# Mutations in an antibody Fv against holo-[acyl-carrier-protein] synthase

The target was holo-[acyl-carrier-protein] synthase from Undibacterium: MIFGIGTDIVRSARIEQALQKREGRFAEKILGPQELNAFHYRSQPHFSKAVRYLATRFAAKEALSKAMGTGFRNPLSWHGVQVLNSDNGRPIFVFGEELQAWFQSRRLSAHVTISDEHEYAVAFVVIESLDSVCQK

The starting Fv, numbered sequentially along each chain, was: VH: EVQLVESGGGLVQPGRSLRLSCAASGFTFSKSNMHWVRQVPGKGLEWVSGIYWYGGTSGYVKSVKGRFTISRDNAKNSLYLQMNSLRAEDTALYYCVKQGFDSSGYPYLGSWGQGTLVTVSS VL: DIQMTQSPSTLSASVGDRVTITCRASQSVYSFLAWYQQKPGKAPKFLIYKASKLARGTPSRFSGSGDGTEFSLTISSLQPDDFATYYCLELFSSPYTFGQGTKVEIK

Computed backbone of the complex, before any changes:
Amino acid sequence: MIFGIGTDIVRSARIEQALQKREGRFAEKILGPQELNAFHYRSQPHFSKAVRYLATRFAAKEALSKAMGTGFRNPLSWHGVQVLNSDNGRPIFVFGEELQAWFQSRRLSAHVTISDEHEYAVAFVVIESLDSVCQK
Amino acid sequence: EVQLVESGGGLVQPGRSLRLSCAASGFTFSKSNMHWVRQVPGKGLEWVSGIYWYGGTSGYVKSVKGRFTISRDNAKNSLYLQMNSLRAEDTALYYCVKQGFDSSGYPYLGSWGQGTLVTVSS
Amino acid sequence: DIQMTQSPSTLSASVGDRVTITCRASQSVYSFLAWYQQKPGKAPKFLIYKASKLARGTPSRFSGSGDGTEFSLTISSLQPDDFATYYCLELFSSPYTFGQGTKVEIK
């Protein structure tokens, strides 16, 4: 059963502008520690790749907020979730303890997909209920 | 080649303080997350504290929280551990550790110093 | 805080044996798990991160597997250089936690 869905589209230029205005502190606001490592890694050769990385994570977390229906308030925070890649390159949510407990207590599972071009990042989130046993 | 050289260990009485130092070379210190890990002789490893390349702490093990403070000086390529109110159970070999990560941000404790021994005894 | 339970505590084996060490987390650490080798009087040596990725210089007889709460380190054919103590480490949630260690001894 689908508990909720969310999508978000973000212009890379908006993210770049936010980074320039805040002297890089915007990335620290949005990204968790492992995401910051990945962002920093991408900044070395070309800053545009770091901007795109941040745009995708911003979009994914916004989409998750919409799918949850809670907004960015307890249990969801910018640092309470990270969007990393599995071995096969697919994006996955990595939840901190509080958010992990919230999903487990409700028997929910979240899935994310991301698509990006030079100008835009799009994320789509599906939250499914593991209580999908049909009682006729 | 990564080199991490710890110093500042020694014998100290309970309730006293010590400051550990780690001199780093062979890598860009200012871009590296750093950690302290300790080991009681003949026992297992215990993570003590970490500090991000951008200066924030990643935390402290419960037994040292409020007593120990991790810090770094990027200009001197140095990592520090201020240890206050020392207890007998803080007796250990203290390792300076450089964290690495891959392009996806997955972390590992990649390079270790040889350690500096702290003995807390009456 | 996350508890890491490593088993066995001690393992006796012969050269050529297949050896498996397990590590169990009290909650999901996803793939934020690393393995270390330590010989007496030396600092730990980094072997594996991300549960299954070999560090540069780790012999191919070492492998790691697992995800979430259950992980294993396997040495496919034990060599004389492999007699040591092995530790798992979760790097998911501070404070980070080592397993208690597994000593691999000559039988």

All structures were computed, and every verdict on binding came from prediction rather than measurement.

Round 1. Light Phe32→Tyr/Phe92→Trp/Pro95→Lys was predicted to be helpful and became the working design. Light Phe92 had rested against target Val94; the larger tryptophan also covered target Gln34 and Leu84 and made a backbone hydrogen bond to Gln34. Light Tyr32 kept only its predecessor's contact with target Gln34, and light position 95 had no lasting contact in either form. The broader indole ring may have explained the gain, but the mutations came together and the pose shifted, rearranging heavy-chain contacts too.

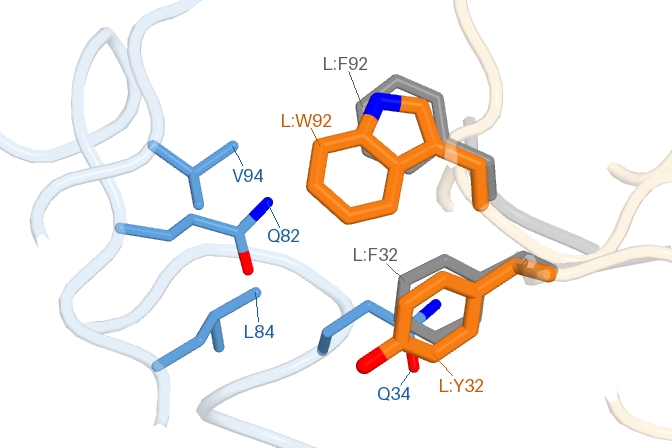
Light Phe32→Tyr/Phe92→Trp, with the old binder laid onto the new pose, old side chains in gray, new ones in orange, and target Gln34, Gln82, Leu84 and Val94 in blue. These views use one predicted model apiece and draw its polar contacts as dashes; the text counts only contacts that most of the models share.

Round 2. For heavy Tyr52→Ser/Asp102→His with light Tyr30→Ala, the predicted effect was harmful, and the set was dropped. Heavy Tyr52 had lain against target Glu28, Leu36 and His40, whereas serine only grazed His40. Light Ala30 lost target Val94, heavy His102 made no steady contact, and the backbone hydrogen bond from heavy Ser103 to target Tyr41 disappeared. Lost aromatic packing was a likely cause.

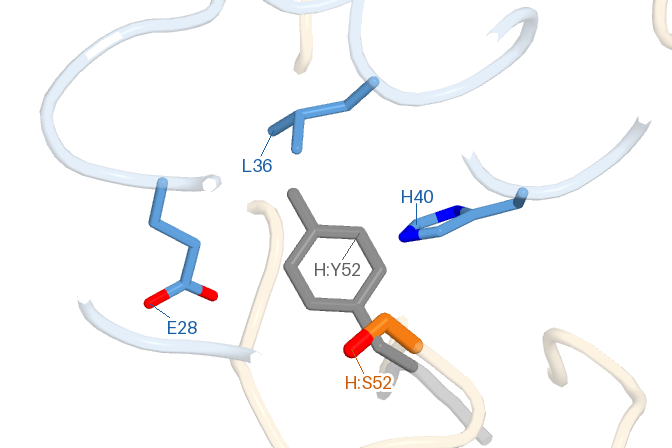
Heavy Tyr52→Ser beside target Glu28, Leu36 and His40.

Round 3. Heavy Asp102→Ile, predicted to be helpful, was carried forward. This CDR-H3 aspartate had merely brushed target Tyr41, and isoleucine found no stable partner. Heavy Ser103 again lost its backbone bond to target Tyr41, so the contacts did not explain the gain.

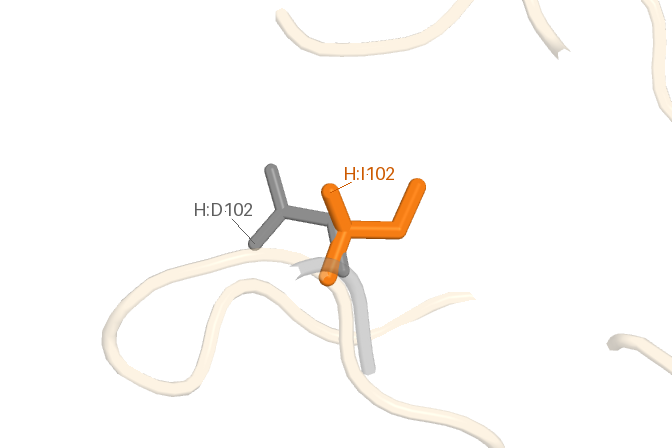
Heavy Asp102→Ile, with no target residue near enough to draw.

Round 4. Light Ser52→Lys/Leu54→Arg/Leu91→Thr was predicted to be harmless but no improvement, and the working design stood. Neither new charge in CDR-L2 engaged the target, and light Thr91 preserved the backbone hydrogen bond to target Gln34. Heavy Tyr54 came away from target His40, and heavy Gln99 lost its hydrogen bond to target Asn37, at no apparent net cost.

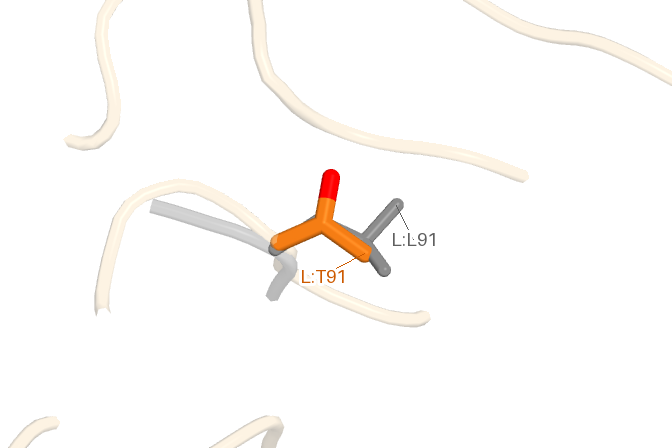
Light Leu91→Thr, with no target residue within drawing range.

Round 5. Heavy Ser104→Asp with light Tyr32→Phe came out neutral in the prediction and was not kept. Either residue at heavy position 104 only skimmed target Ala38, Tyr41 and Arg42. Light Phe32 met target Gln34 as tyrosine had, suggesting that the hydroxyl added in round 1 mattered little.

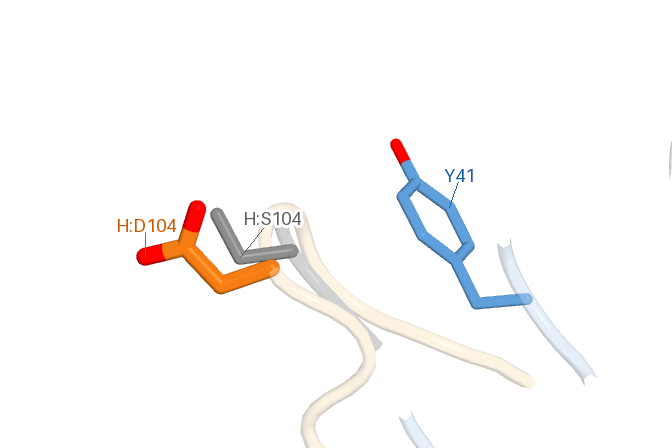
Heavy Ser104→Asp near target Tyr41.

Round 6. On its own, light Leu91→Thr was predicted to be harmless, with no gain to carry forward. This CDR-L3 position bonded to target Gln34 through the backbone, which probably made it tolerant of a different side chain. The bond from heavy Gln99 to target Asn37 again appeared dispensable.

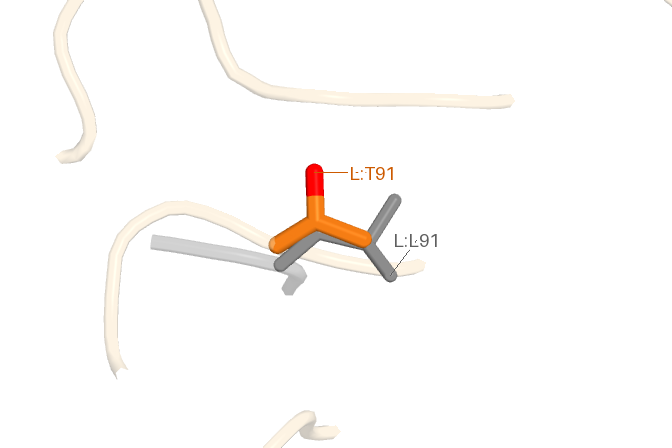
Light Leu91→Thr, with no target residue close enough to show.

Round 7. Heavy Phe101→Ile with light Tyr30→Arg was predicted to be harmful and was discarded. Heavy Phe101 had spanned target Asn37, His40 and Tyr41 along a helix, and isoleucine no longer reached Asn37. Light Arg30 still leaned on target Val94. Elsewhere, heavy Trp53 gained target Phe39, while heavy Asn33 lost its bond to target His40 and heavy Tyr52 left target Glu28. Removing either ring could have been responsible.

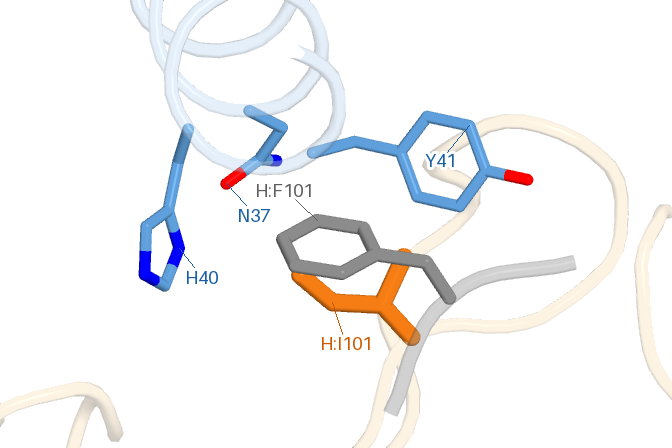
Heavy Phe101→Ile with target Asn37, His40 and Tyr41.

Round 8. Light Ser52→Lys made essentially no predicted difference, so serine stayed. Neither residue held a contact with the target, consistent with a CDR-L2 position outside the interface.

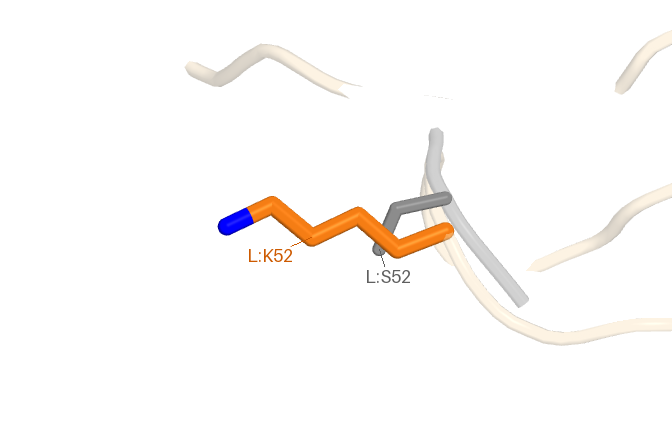
Light Ser52→Lys, with no target residue near enough to appear.

Round 9. Pairing heavy Gly105→Tyr with light Tyr32→Lys was predicted to be very harmful, and neither was retained. Where glycine had scarcely met the target, heavy Tyr105 pressed against target Ala38, Tyr41 and Arg42 and hydrogen-bonded to Arg42. Light Lys32 stayed against target Gln34 and added a hydrogen bond to it. These richer contacts did not explain the result. CDR-H3 may have needed glycine's flexibility, or lysine's charge may have been costly to bury.

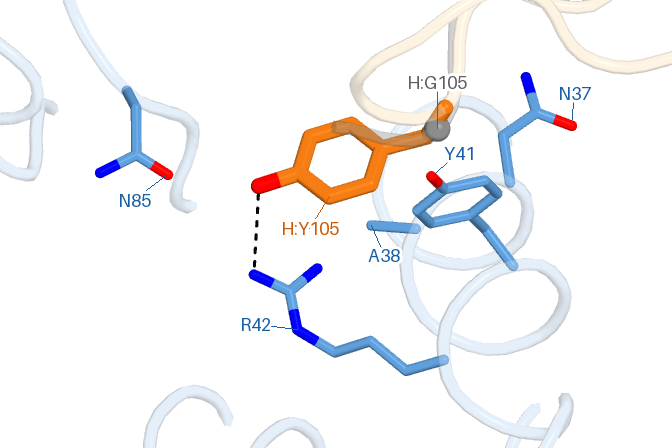
Heavy Gly105→Tyr among target Asn37, Ala38, Tyr41, Arg42 and Asn85.

Round 10. Heavy Tyr54→Phe with light Tyr96→Phe had a helpful predicted effect, and both entered the working design. Heavy Tyr54 had lain against target Glu28 and His40, hydrogen-bonding to Glu28. Without its hydroxyl, the ring settled on target Gly24, Arg25 and Glu28. Neighbouring heavy Trp53 gained target Leu36 and Phe39, while target His40 traded contacts with heavy Asn33 and Tyr52 for a backbone bond with heavy Lys31. Light Phe96 gave up a faint contact with target Asn37. Better nonpolar packing by CDR-H2 was a plausible reason, although neither mutation was tried alone.

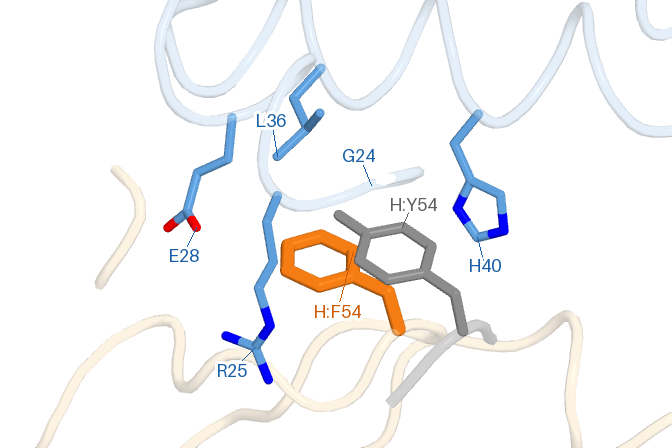
Heavy Tyr54→Phe with target Gly24, Arg25, Glu28, Leu36 and His40.

Round 11. Heavy Ser103→Lys with light Tyr30→Leu was predicted to be harmless, though no better, and was set aside. Heavy position 103 remained at the fringe of target Tyr41. Light Leu30 took over the packing against target Val94, suggesting that an aliphatic side chain could serve there.

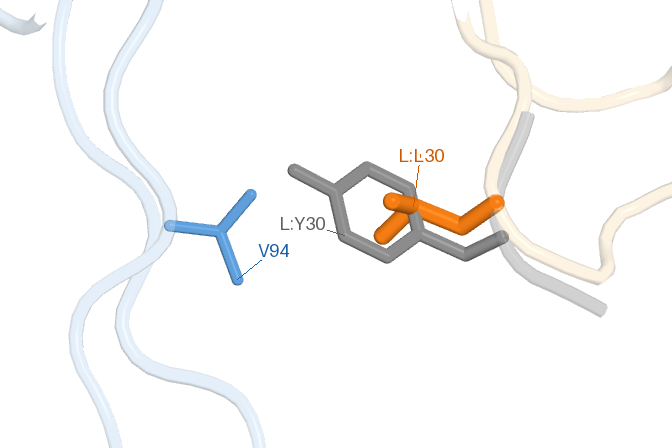
Light Tyr30→Leu next to target Val94.

Round 12. With light Leu91→Val/Ser94→Asn, the prediction hardly moved, and the working design was unchanged. Light Val91 retained the backbone bond to target Gln34, as threonine had, and light Asn94 sat against target Pro33 like the similarly polar serine.

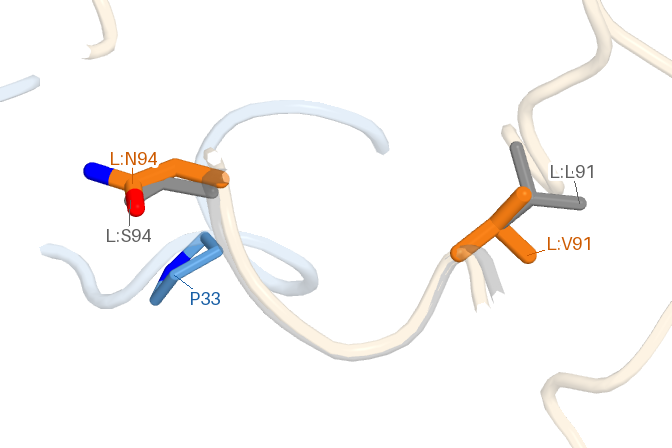
Light Leu91→Val/Ser94→Asn with target Pro33.

Round 13. Heavy Tyr52→Phe/Trp53→Asp/Ser104→Pro was predicted to be severely harmful and was rejected. The variant could not be placed reliably on the target, so its contacts were unknown. Previously, heavy Tyr52 had touched target Leu36, heavy Trp53 had covered target Leu36, Phe39 and His40, and heavy Ser104 had been peripheral. A small acid probably suited the tryptophan's largely nonpolar patch poorly, although the missing hydroxyl or a proline-stiffened loop could have contributed.

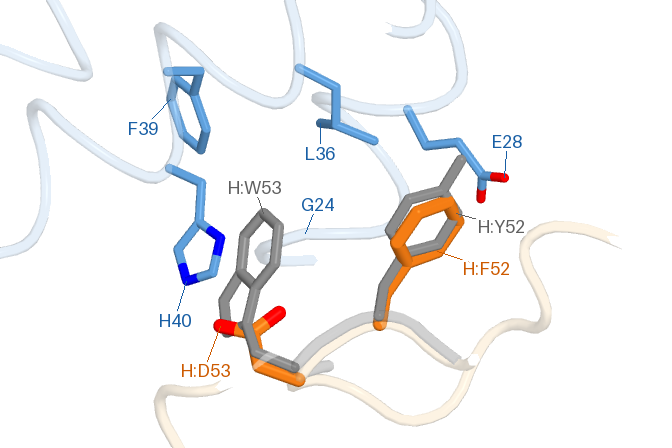
Heavy Tyr52→Phe/Trp53→Asp laid onto the working design's pose, with target Gly24, Glu28, Leu36, Phe39 and His40.

Round 14. Heavy Tyr52→Asp alone was predicted to be very harmful, so tyrosine remained. The ring's contact with target Leu36 gave way to a carboxylate close to target Glu28. The pose shifted, heavy Trp53 left target Leu36 and Phe39, and heavy Lys31 lost its backbone bond to target His40. Charge repulsion probably compounded the loss of packing.

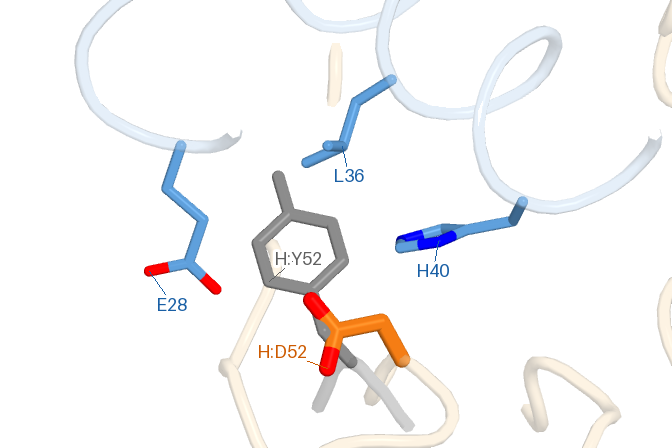
Heavy Tyr52→Asp beside target Glu28, Leu36 and His40.

Round 15. For heavy Trp53→Tyr with light Trp92→His, the predicted harm was large, and the pair was dropped. No dependable model of the complex emerged. Heavy Trp53 had covered target Leu36, Phe39 and His40, and light Trp92 had bridged target Gln34, Leu84 and Val94. Smaller rings may have been unable to span these patches, but the effects of the mutations could not be separated.

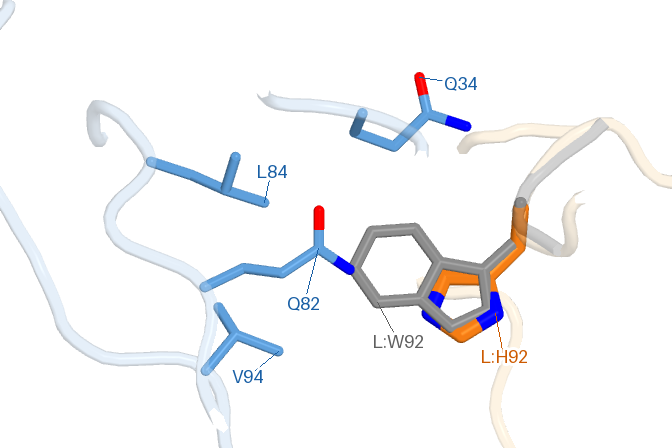
Light Trp92→His laid onto the working design's pose, with target Gln34, Gln82, Leu84 and Val94.

The best design was that of round 10, predicted to bind far better than the start and modelled with a confident interface. It carried heavy Tyr54→Phe/Asp102→Ile and light Phe32→Tyr/Phe92→Trp/Pro95→Lys/Tyr96→Phe.

Its sequence was: VH: EVQLVESGGGLVQPGRSLRLSCAASGFTFSKSNMHWVRQVPGKGLEWVSGIYWFGGTSGYVKSVKGRFTISRDNAKNSLYLQMNSLRAEDTALYYCVKQGFISSGYPYLGSWGQGTLVTVSS VL: DIQMTQSPSTLSASVGDRVTITCRASQSVYSYLAWYQQKPGKAPKFLIYKASKLARGTPSRFSGSGDGTEFSLTISSLQPDDFATYYCLELWSSKFTFGQGTKVEIK

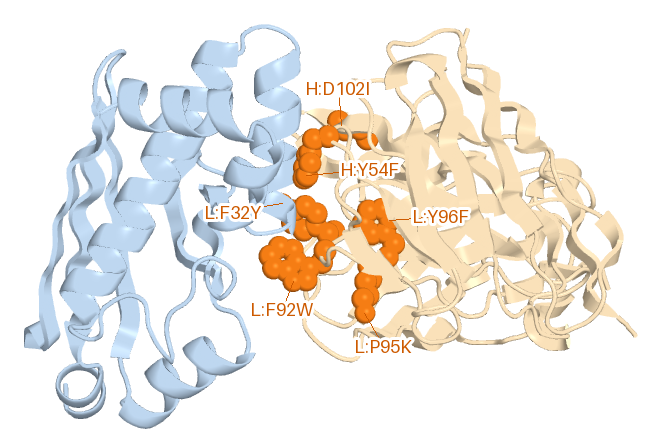
The whole final complex, with the target in pale blue, the binder in pale orange, and side chains that differ from the start as orange spheres.

Against this target, the predictions favored a largely aromatic interface. On the helical surface, heavy Tyr52 and Trp53 covered the patch around target Leu36, heavy Phe54 lay on target Gly24, Arg25 and Glu28, and heavy Phe101 met target Asn37, His40 and Tyr41. Light Trp92 linked target Gln34 to Leu84 and Val94 on the target's strands, supported by tyrosine or phenylalanine at light 32 and tyrosine or leucine at light 30. Isoleucine was preferred to aspartate at heavy 102, while light 52, 54, 91 and 94 and heavy 103 tolerated the changes tried.

The predictions most clearly disfavored an acid at heavy 52, near target Glu28. From combined mutations only, they also argued against shrinking heavy Trp53, heavy Phe101 or light Trp92, and against bulk at heavy 105 together with lysine at light 32, even though that pairing added hydrogen bonds.